# Mutating a minibinder against a Methanobrevibacter winged helix protein

The target was a winged helix-turn-helix domain-containing protein from Methanobrevibacter, possibly just one domain of it. Its largely helical binding site combined tyrosines and aliphatic side chains with charged neighbors.

Target sequence: MVGRKQIHLKQHLSTKEIEDLLNEYNYYYKIYLRLLFIRMIDKGEKLDYVCELLDITIPTGYNWLNAYNEGGFEGLKPKFAGGRPSKLSTEQFLKLKELIEEKVDNGEKLSRKDVHKLIIEEFNVDYSLKRVGEIIRKCGFNYNKAYPFLYKAT

Starting binder, 93 residues: MKKLDKNKLVLLMIIFEYEDGSGVIIHAVYKKGKFIIFDEMKIPPGEEVKPPPFPDSDYPPPPKELFDEAIKKYNLPPPKKVKFFYLVDPKKQ

Predicted starting complex, target first:
């Protein structure tokens, strides 16, 4: 007797491979669209026309043009999935703490501005310098006017 | 066979291949029930055209008249082979 139809998924791809392909297609689509935008501007088309053609908002078009002018092809690439987060997650905070500890233990002199740059580059979060100072102390480090580099708090 | 959705961006890449190994990429967008051809990019012999790594879509083939329109618009010779690829936002499928 054939029971209820049971369709099982053949294991052609692992779960990880499926997720990687989904991200690759999404990344490729985003890049291709942005390059088409740049190509049309390079050919002399008006920004508002290209935005209407490609169903993007005019502010988005200016953002892409500015990103391309600033960083070329690298400026156009999606850097992170989703938008810029407003604050570090718990996991990101723990990773930041480990990164700072490793650098300080290796003798690197990190200022508050260096940590600000590190947070942006690693996690795409743009805190104020005041907030970065609070984060540094929460990680177990201090700095001061006479020695403006991170050292372990006791 | 899936109908084209006029409420989301659908890009079409048409690739014309020629006997000398050259090619032409034609870009069109599907808007308000029709295709709008907006770009032509010539590929010299010896350069590889890599299509986007998308699976074949369930969308119908573009109308044959669209290929003729592109050939006429850009004064192109008849191609040896025609390929096409739809590019649709994966998040909006």
């Amino acid at each position: 007797m054939v029971g209820r139809k049971q369709i099982h998924l053949k294991q052609h791809l692992s779960t990880k491979e499926i997720e990687d392909l989904l991200n690759e297609y999404n990344y490729y689509y985003k890049i291709y669209l942005r390059l088409l935008f740049i190509r049309m501007i390079d050919k002399g088309e008006k920004l508002d026309y290209v935005c209407e053609l490609l169903d993007i908002t005019i502010p988005t078009g200016y953002n892409w043009l500015n990103a391309y002018n600033e960083g070329g092809f690298e400026g156009l690439k999606p850097k992170f999935a989703g938008g810029r987060p407003s604050k570090l997650s718990t996991e990101q905070f723990l990773k930041l703490k480990e990164l700072i500890e490793e650098k300080v233990d290796n003798g690197e002199k990190l200022s508050r501005k260096d940590v600000h740059k590190l947070i942006i580059e690693e996690f795409n979060v743009d805190y104020s310098l005041k907030r970065v100072g609070e984060i540094i102390r929460k990680c177990g480090f201090n700095y001061n006017k006479a020695y403006p580099f991170l050292y372990k708090a006791t | 066979m899936k109908k084209l959705d006029k409420n989301k961006l659908v890009l079409l890449m048409i690739i014309f291949e020629y006997e000398d190994g050259s090619g032409v990429i034609i870009h069109a967008v599907y808007k308000k029930g029709k295709f709008i051809i907006f770009d032509e990019m010539k590929i010299p012999p010896g350069e590889e055209v890599k299509p986007p790594p998308f699976p074949d879509s369930d969308y119908p083939p573009p109308p044959k008249e669209l290929f003729d329109e592109a050939i006429k618009k850009y004064n192109l010779p008849p191609p040896k082979k025609v390929k096409f690829f739809y590019l649709v936002d994966p998040k909006k499928q």

All structures here were computed models of target and binder, and all binding outcomes were predictions drawn from them, not measurements. Each design mutated the running best, initially the starting binder, and was compared with it.

## Design 1: p.Val49Tyr and p.Tyr86Trp

Neither the binder's Val49, in a loop, nor Tyr86, on strand 4, touched the target consistently. With both enlarged, the complex was predicted to form about as readily as before.

Tyr49 only grazed target Tyr32, and Trp86 found no lasting partner, so the added bulk probably buried little surface. The starting binder remained the running best.

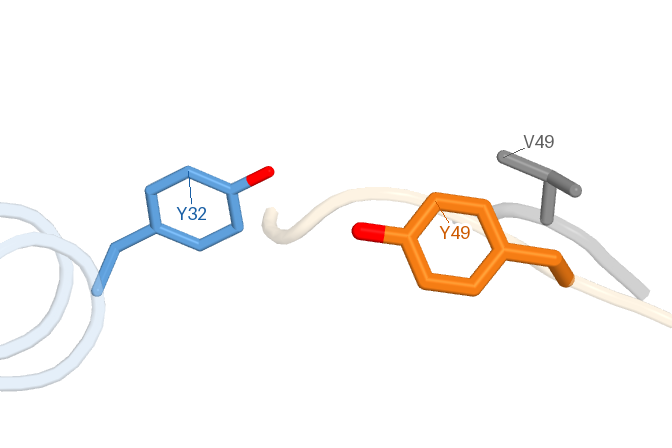
The p.Val49Tyr mutation beside target Tyr32, with the old side chain gray, the new one orange and target residues blue. These views use one predicted model apiece and draw its polar contacts as dashes; some don't hold up in repeat predictions, and the text doesn't count them.

## Design 2: p.Asp39Tyr and p.Glu40Met

On binder strand 3, Asp39 lay against target Arg39 and Met40 and formed salt bridges with Arg39 and Lys43. Binder Glu40 hydrogen-bonded to target Arg39 through its backbone. If tested, this design was expected to fall behind the running best.

It could not be placed reliably on the target. Removing two acids beside a basic patch was a plausible cause, though their effects could not be separated. Neither mutation was kept.

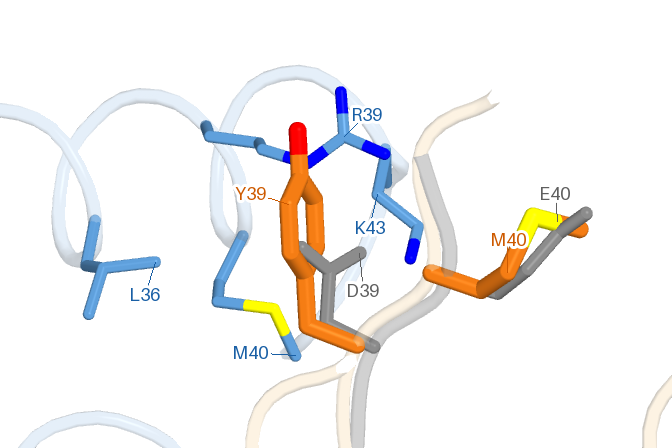
The p.Asp39Tyr and p.Glu40Met variant laid onto the earlier pose, near target Leu36, Arg39, Met40 and Lys43.

## Design 3: p.Leu9Phe and p.Tyr86Trp

The binder's loop residue Leu9 rested against target Leu33, Leu54 and Asp55, while Tyr86 had no stable contact. Together, these mutations raised predicted affinity.

Phe9 retained target Leu54 and Asp55, and Trp86 remained unengaged. Binder Leu11 gained target Tyr32, and binder Lys31 added a salt bridge to Glu52, although binder Val29 loosened from Leu53. The phenylalanine ring may have seated this edge more favorably, but the pair alone could not establish that. Both mutations entered the running best.

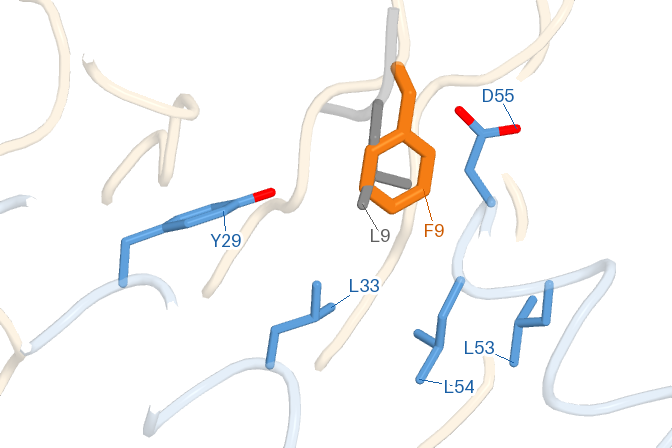
The p.Leu9Phe mutation among target Tyr29, Leu33, Leu53, Leu54 and Asp55.

## Design 4: p.Phe54Asn and p.Leu87Phe

Binder Phe54, in a loop, no longer had a consistent target partner, while Leu87 on strand 4 contacted target Tyr32. In the modeled assessment, the variant performed much like the running best.

Phe87 spread across target Asn26, Tyr29 and Tyr32, and Asn54 made no lasting contact. Wider coverage brought no evident net benefit, and both mutations were dropped.

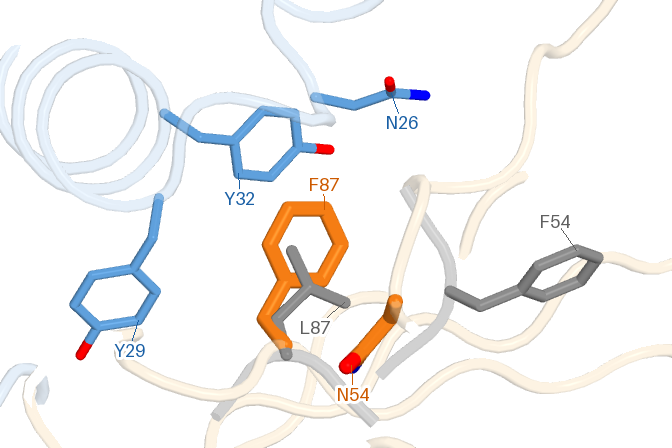
The p.Leu87Phe and p.Phe54Asn variant with the old binder overlaid, near target Asn26, Tyr29 and Tyr32.

## Design 5: p.Leu87Ala and p.Val88Ala

Binder Leu87 leaned on target Tyr32, and the adjacent loop residue Val88 skimmed Tyr29. With both shortened, the modeled complex formed about as readily.

Ala87 met target Tyr29 instead, and Ala88 still only skimmed it. Alongside design 4, this suggested that side-chain size mattered little at position 87. The running best stood.

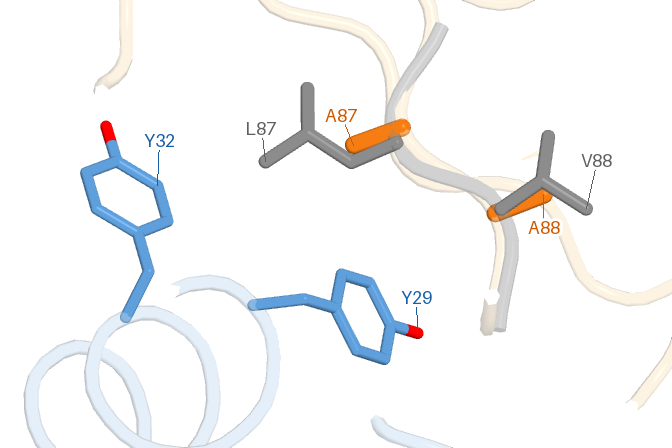
The p.Leu87Ala and p.Val88Ala mutations beside target Tyr29 and Tyr32.

## Design 6: p.Pro52Gln

Pro52 sat in a proline-rich binder loop without a persistent target contact. The glutamine variant was predicted to come out ahead of the running best.

Gln52 found no regular partner either, and binder Pro90 lost target Tyr29, so the contacts did not explain the gain. Removing proline's backbone constraint may have let the loop settle differently. This became the running best.

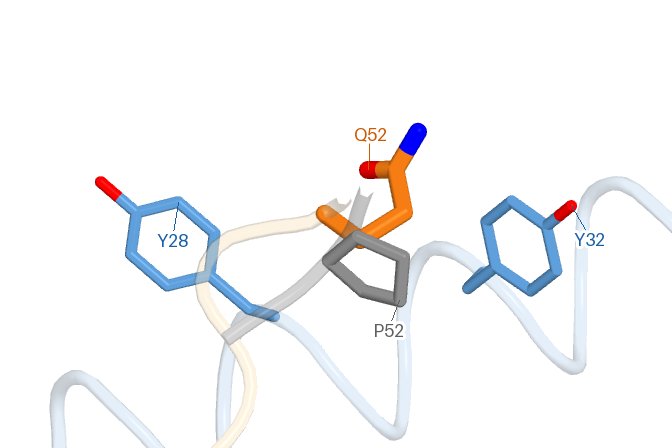
The p.Pro52Gln mutation with target Tyr28 and Tyr32.

## Design 7: p.Val29Lys

Val29, on binder strand 2, lightly brushed target Leu53 and Leu54. Lysine here lowered predicted affinity sharply.

Lys29 reached target Leu53, but binder Lys31 lost its backbone hydrogen bond and salt bridge to Glu52. A long, charged side chain probably suited the leucine surface poorly and disturbed its neighbor. Valine stayed.

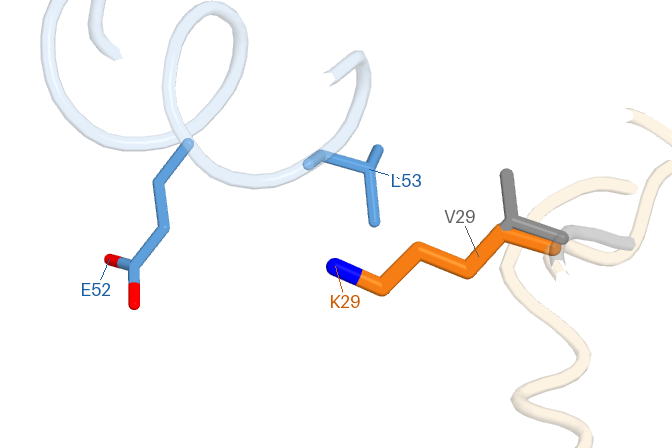
The p.Val29Lys mutation with the old binder overlaid, beside target Glu52 and Leu53.

## Design 8: p.Gln52Pro and p.Phe54Glu

In the binder's proline-rich loop, Gln52 had no stable contact and Phe54 just grazed target Tyr28. Assessed computationally, the double mutant outperformed the running best.

Glu54 had no steady partner, but the loop engaged differently: Pro52 met target Asn26, Lys50 formed a backbone hydrogen bond to it, and Pro53 reached target Tyr27. Binder Glu47 also approached the like-charged target Asp20.

Both mutations were carried forward. With proline restored, this binder differed from design 3 only by Glu54, which pointed to that residue as helpful, perhaps by favoring a different loop arrangement.

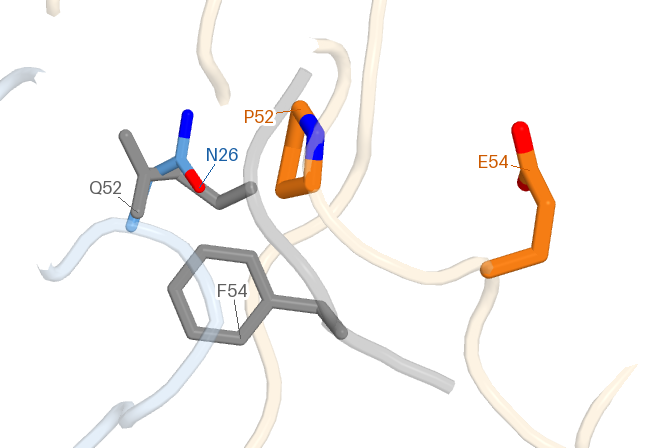
The p.Phe54Glu and p.Gln52Pro variant with the old binder overlaid, near target Asn26.

## Design 9: p.Leu11His

Leu11, on binder strand 1, nestled among target Tyr29, Tyr32 and Leu36. With histidine there, the complex was predicted to form far less readily.

The model gave no trustworthy binding arrangement. A polar ring was probably a poor substitute for leucine in this hydrophobic cluster, where its nitrogens could lack hydrogen-bond partners. Leucine was retained.

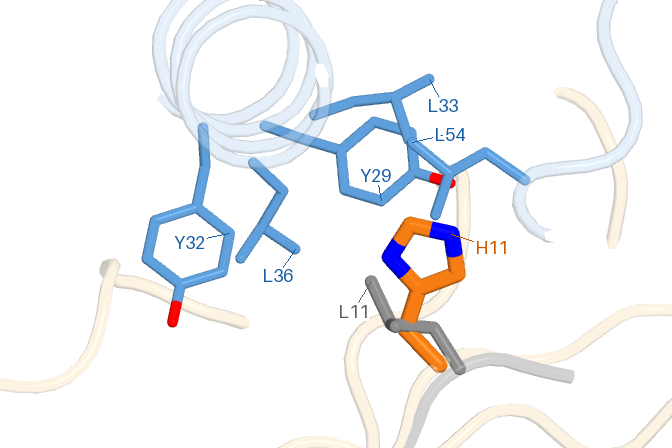
The p.Leu11His mutation among target Tyr29, Tyr32, Leu33, Leu36 and Leu54.

## Design 10: p.Met41Tyr and p.Asp89Ser

Met41, on binder strand 3, spanned target Glu19, Leu22 and Arg39, and the loop residue Asp89 lay against target Tyr29. This design was expected to finish well behind the running best.

Tyr41 kept only target Arg39, while Ser89 still met Tyr29. Binder Asp39 lost target Met40, and binder Pro52 lost Asn26. A rigid ring may have fitted worse than flexible methionine, but the missing aspartate could also have mattered. Both mutations were discarded.

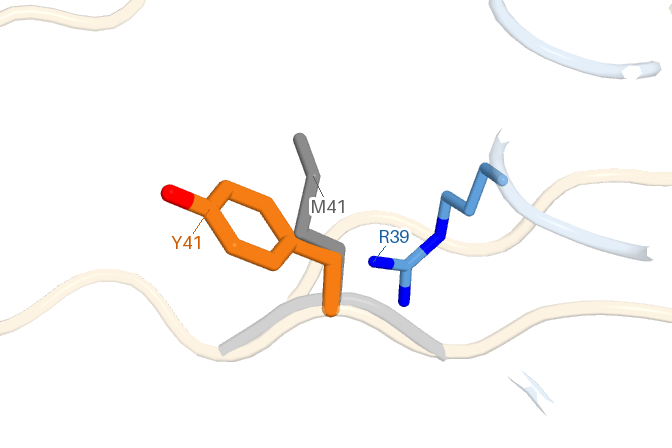
The p.Met41Tyr mutation with the old binder overlaid, beside target Arg39.

## Design 11: p.Phe9Leu

Binder Phe9 contacted target Leu54 and Asp55. Restoring the original leucine caused a large drop in predicted affinity.

Leu9 touched the same residues, but the binder's salt bridges from Lys31 to target Asp55 and from Lys32 to target Glu52 disappeared. Because Trp86 was still present, this reversal isolated the value of Phe9, whose ring likely helped position those lysines. Phenylalanine stayed.

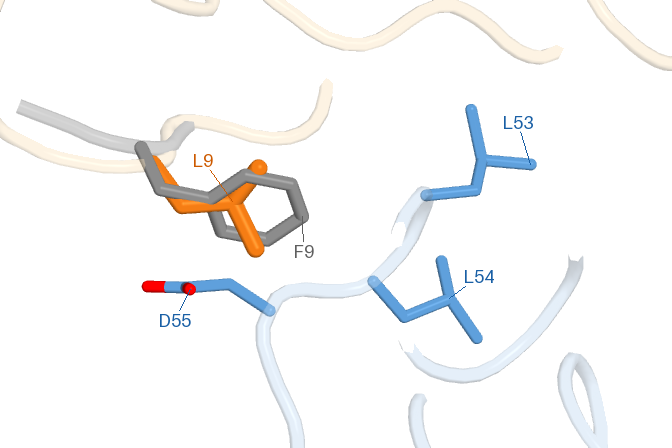
The p.Phe9Leu mutation with the old binder overlaid, near target Leu53, Leu54 and Asp55.

## Design 12: p.Phe38Tyr

Phe38, on binder strand 3, fitted among target Leu36, Met40, Leu53 and Leu54. In the modeled comparison, the tyrosine variant underperformed the running best.

Tyr38 kept target Met40 and Leu53 but lost Leu36 and Leu54, and binder Leu11 traded target Tyr32 for Leu33. The added hydroxyl probably displaced the ring in this nonpolar pocket. The mutation was not adopted.

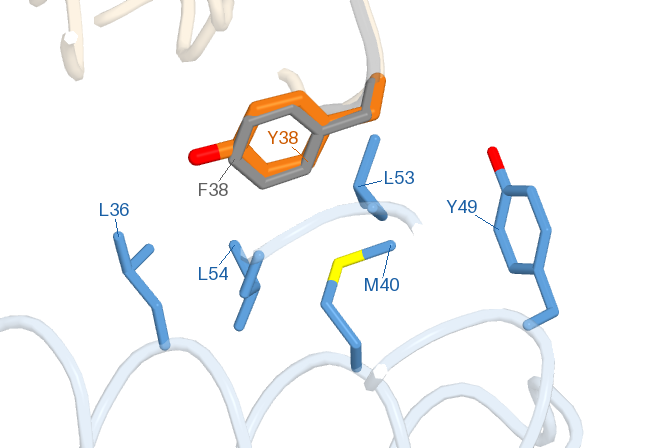
The p.Phe38Tyr mutation among target Leu36, Met40, Tyr49, Leu53 and Leu54.

## Design 13: p.Asp89Val

The binder's loop residue Asp89 rested on target Tyr29. With valine in its place, the modeled complex formed much less readily.

Val89 still touched Tyr29, and the small contact shifts elsewhere offered no clear explanation. Since the serine in design 10 also removed this charge, aspartate may have supported the loop's shape or complemented nearby target Lys30. Aspartate was kept.

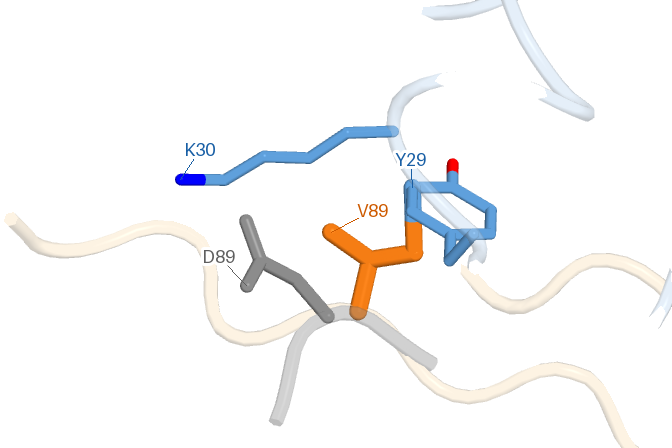
The p.Asp89Val mutation beside target Tyr29 and Lys30.

## Design 14: p.Phe38Ile and p.Glu40Gln

Binder Phe38 occupied the pocket of target Leu36, Met40, Leu53 and Leu54, while binder Glu40 made a backbone hydrogen bond to target Arg39. The pair was predicted to trail the running best by a wide margin.

Gln40 preserved that bond, but Ile38 lost both Leu36 and Leu54, and binder Asp39 lost its salt bridge to target Lys43. Like tyrosine, isoleucine apparently matched the pocket less well than phenylalanine, though the lost charge at position 40 may have contributed. Neither mutation was kept.

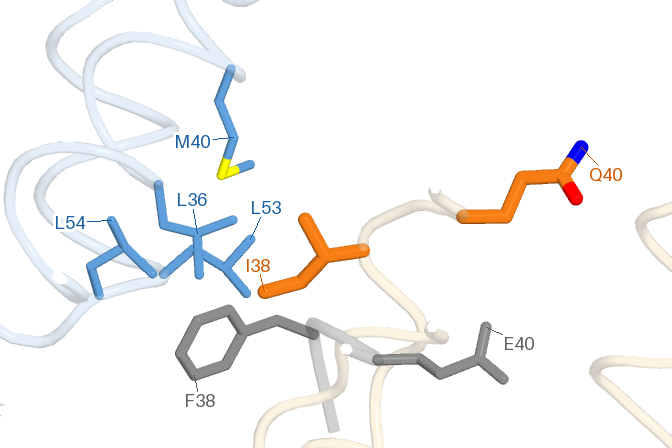
The p.Phe38Ile and p.Glu40Gln variant near target Leu36, Met40, Leu53 and Leu54.

## Design 15: p.Phe9Ile and p.Asp39Val

Binder Phe9 lay against target Leu54 and Asp55, and binder Asp39 touched target Met40 and paired with Arg39 and Lys43. These mutations lowered predicted affinity greatly.

No dependable pose emerged. Losing either the ring or the acid could have been responsible, consistent with designs 11 and 2. The running best was unchanged.

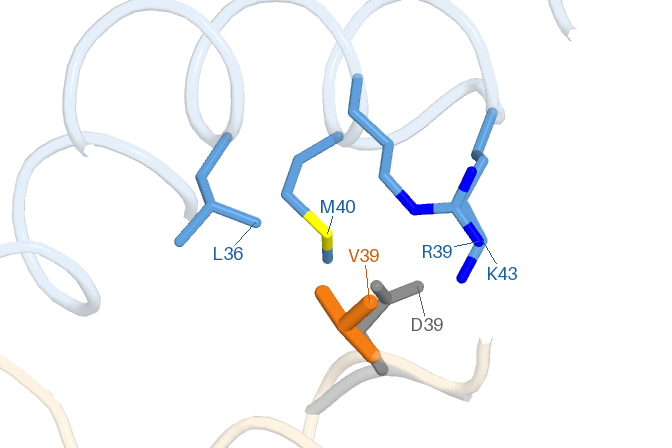
The p.Asp39Val mutation laid onto the earlier pose, near target Leu36, Arg39, Met40 and Lys43.

## The resulting binder

Design 8 was the overall best, carrying p.Leu9Phe, p.Phe54Glu and p.Tyr86Trp. It was predicted to bind far better than the starting binder, with a confidently modeled interface.

Final sequence: MKKLDKNKFVLLMIIFEYEDGSGVIIHAVYKKGKFIIFDEMKIPPGEEVKPPPEPDSDYPPPPKELFDEAIKKYNLPPPKKVKFFWLVDPKKQ

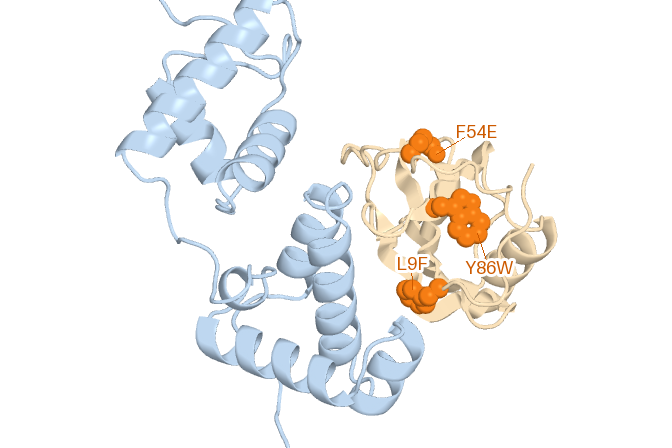
The final complex, with the target pale blue, the binder pale orange and side chains that differed from the start as orange spheres.

## What this target wanted from a binder

The predictions favored a closely fitted hydrophobic center. Binder position 38 preferred phenylalanine for the pocket of target Leu36, Met40, Leu53 and Leu54. Position 11 preferred leucine against target Tyr29, Tyr32 and Leu36, and position 9 preferred phenylalanine beside target Leu54 and Asp55. Binder His27, never mutated, hydrogen-bonded to target Tyr32.

Complementary charges bordered that center: binder Asp39 faced target Arg39 and Lys43, and binder Lys31 and Lys32 faced the acidic edge at Glu52 and Asp55. The models also favored Asp89 and Glu54 in the binder's loops, for less clear reasons. Glu40 and Met41 seemed worth preserving, although neither was mutated alone, whereas position 87 tolerated both small and large nonpolar side chains.

The predictions argued against polar groups at binder positions 11 and 38, lysine at 29, aliphatic replacements for the rings at 9 and 38, and removal of the acids at 39 and 89.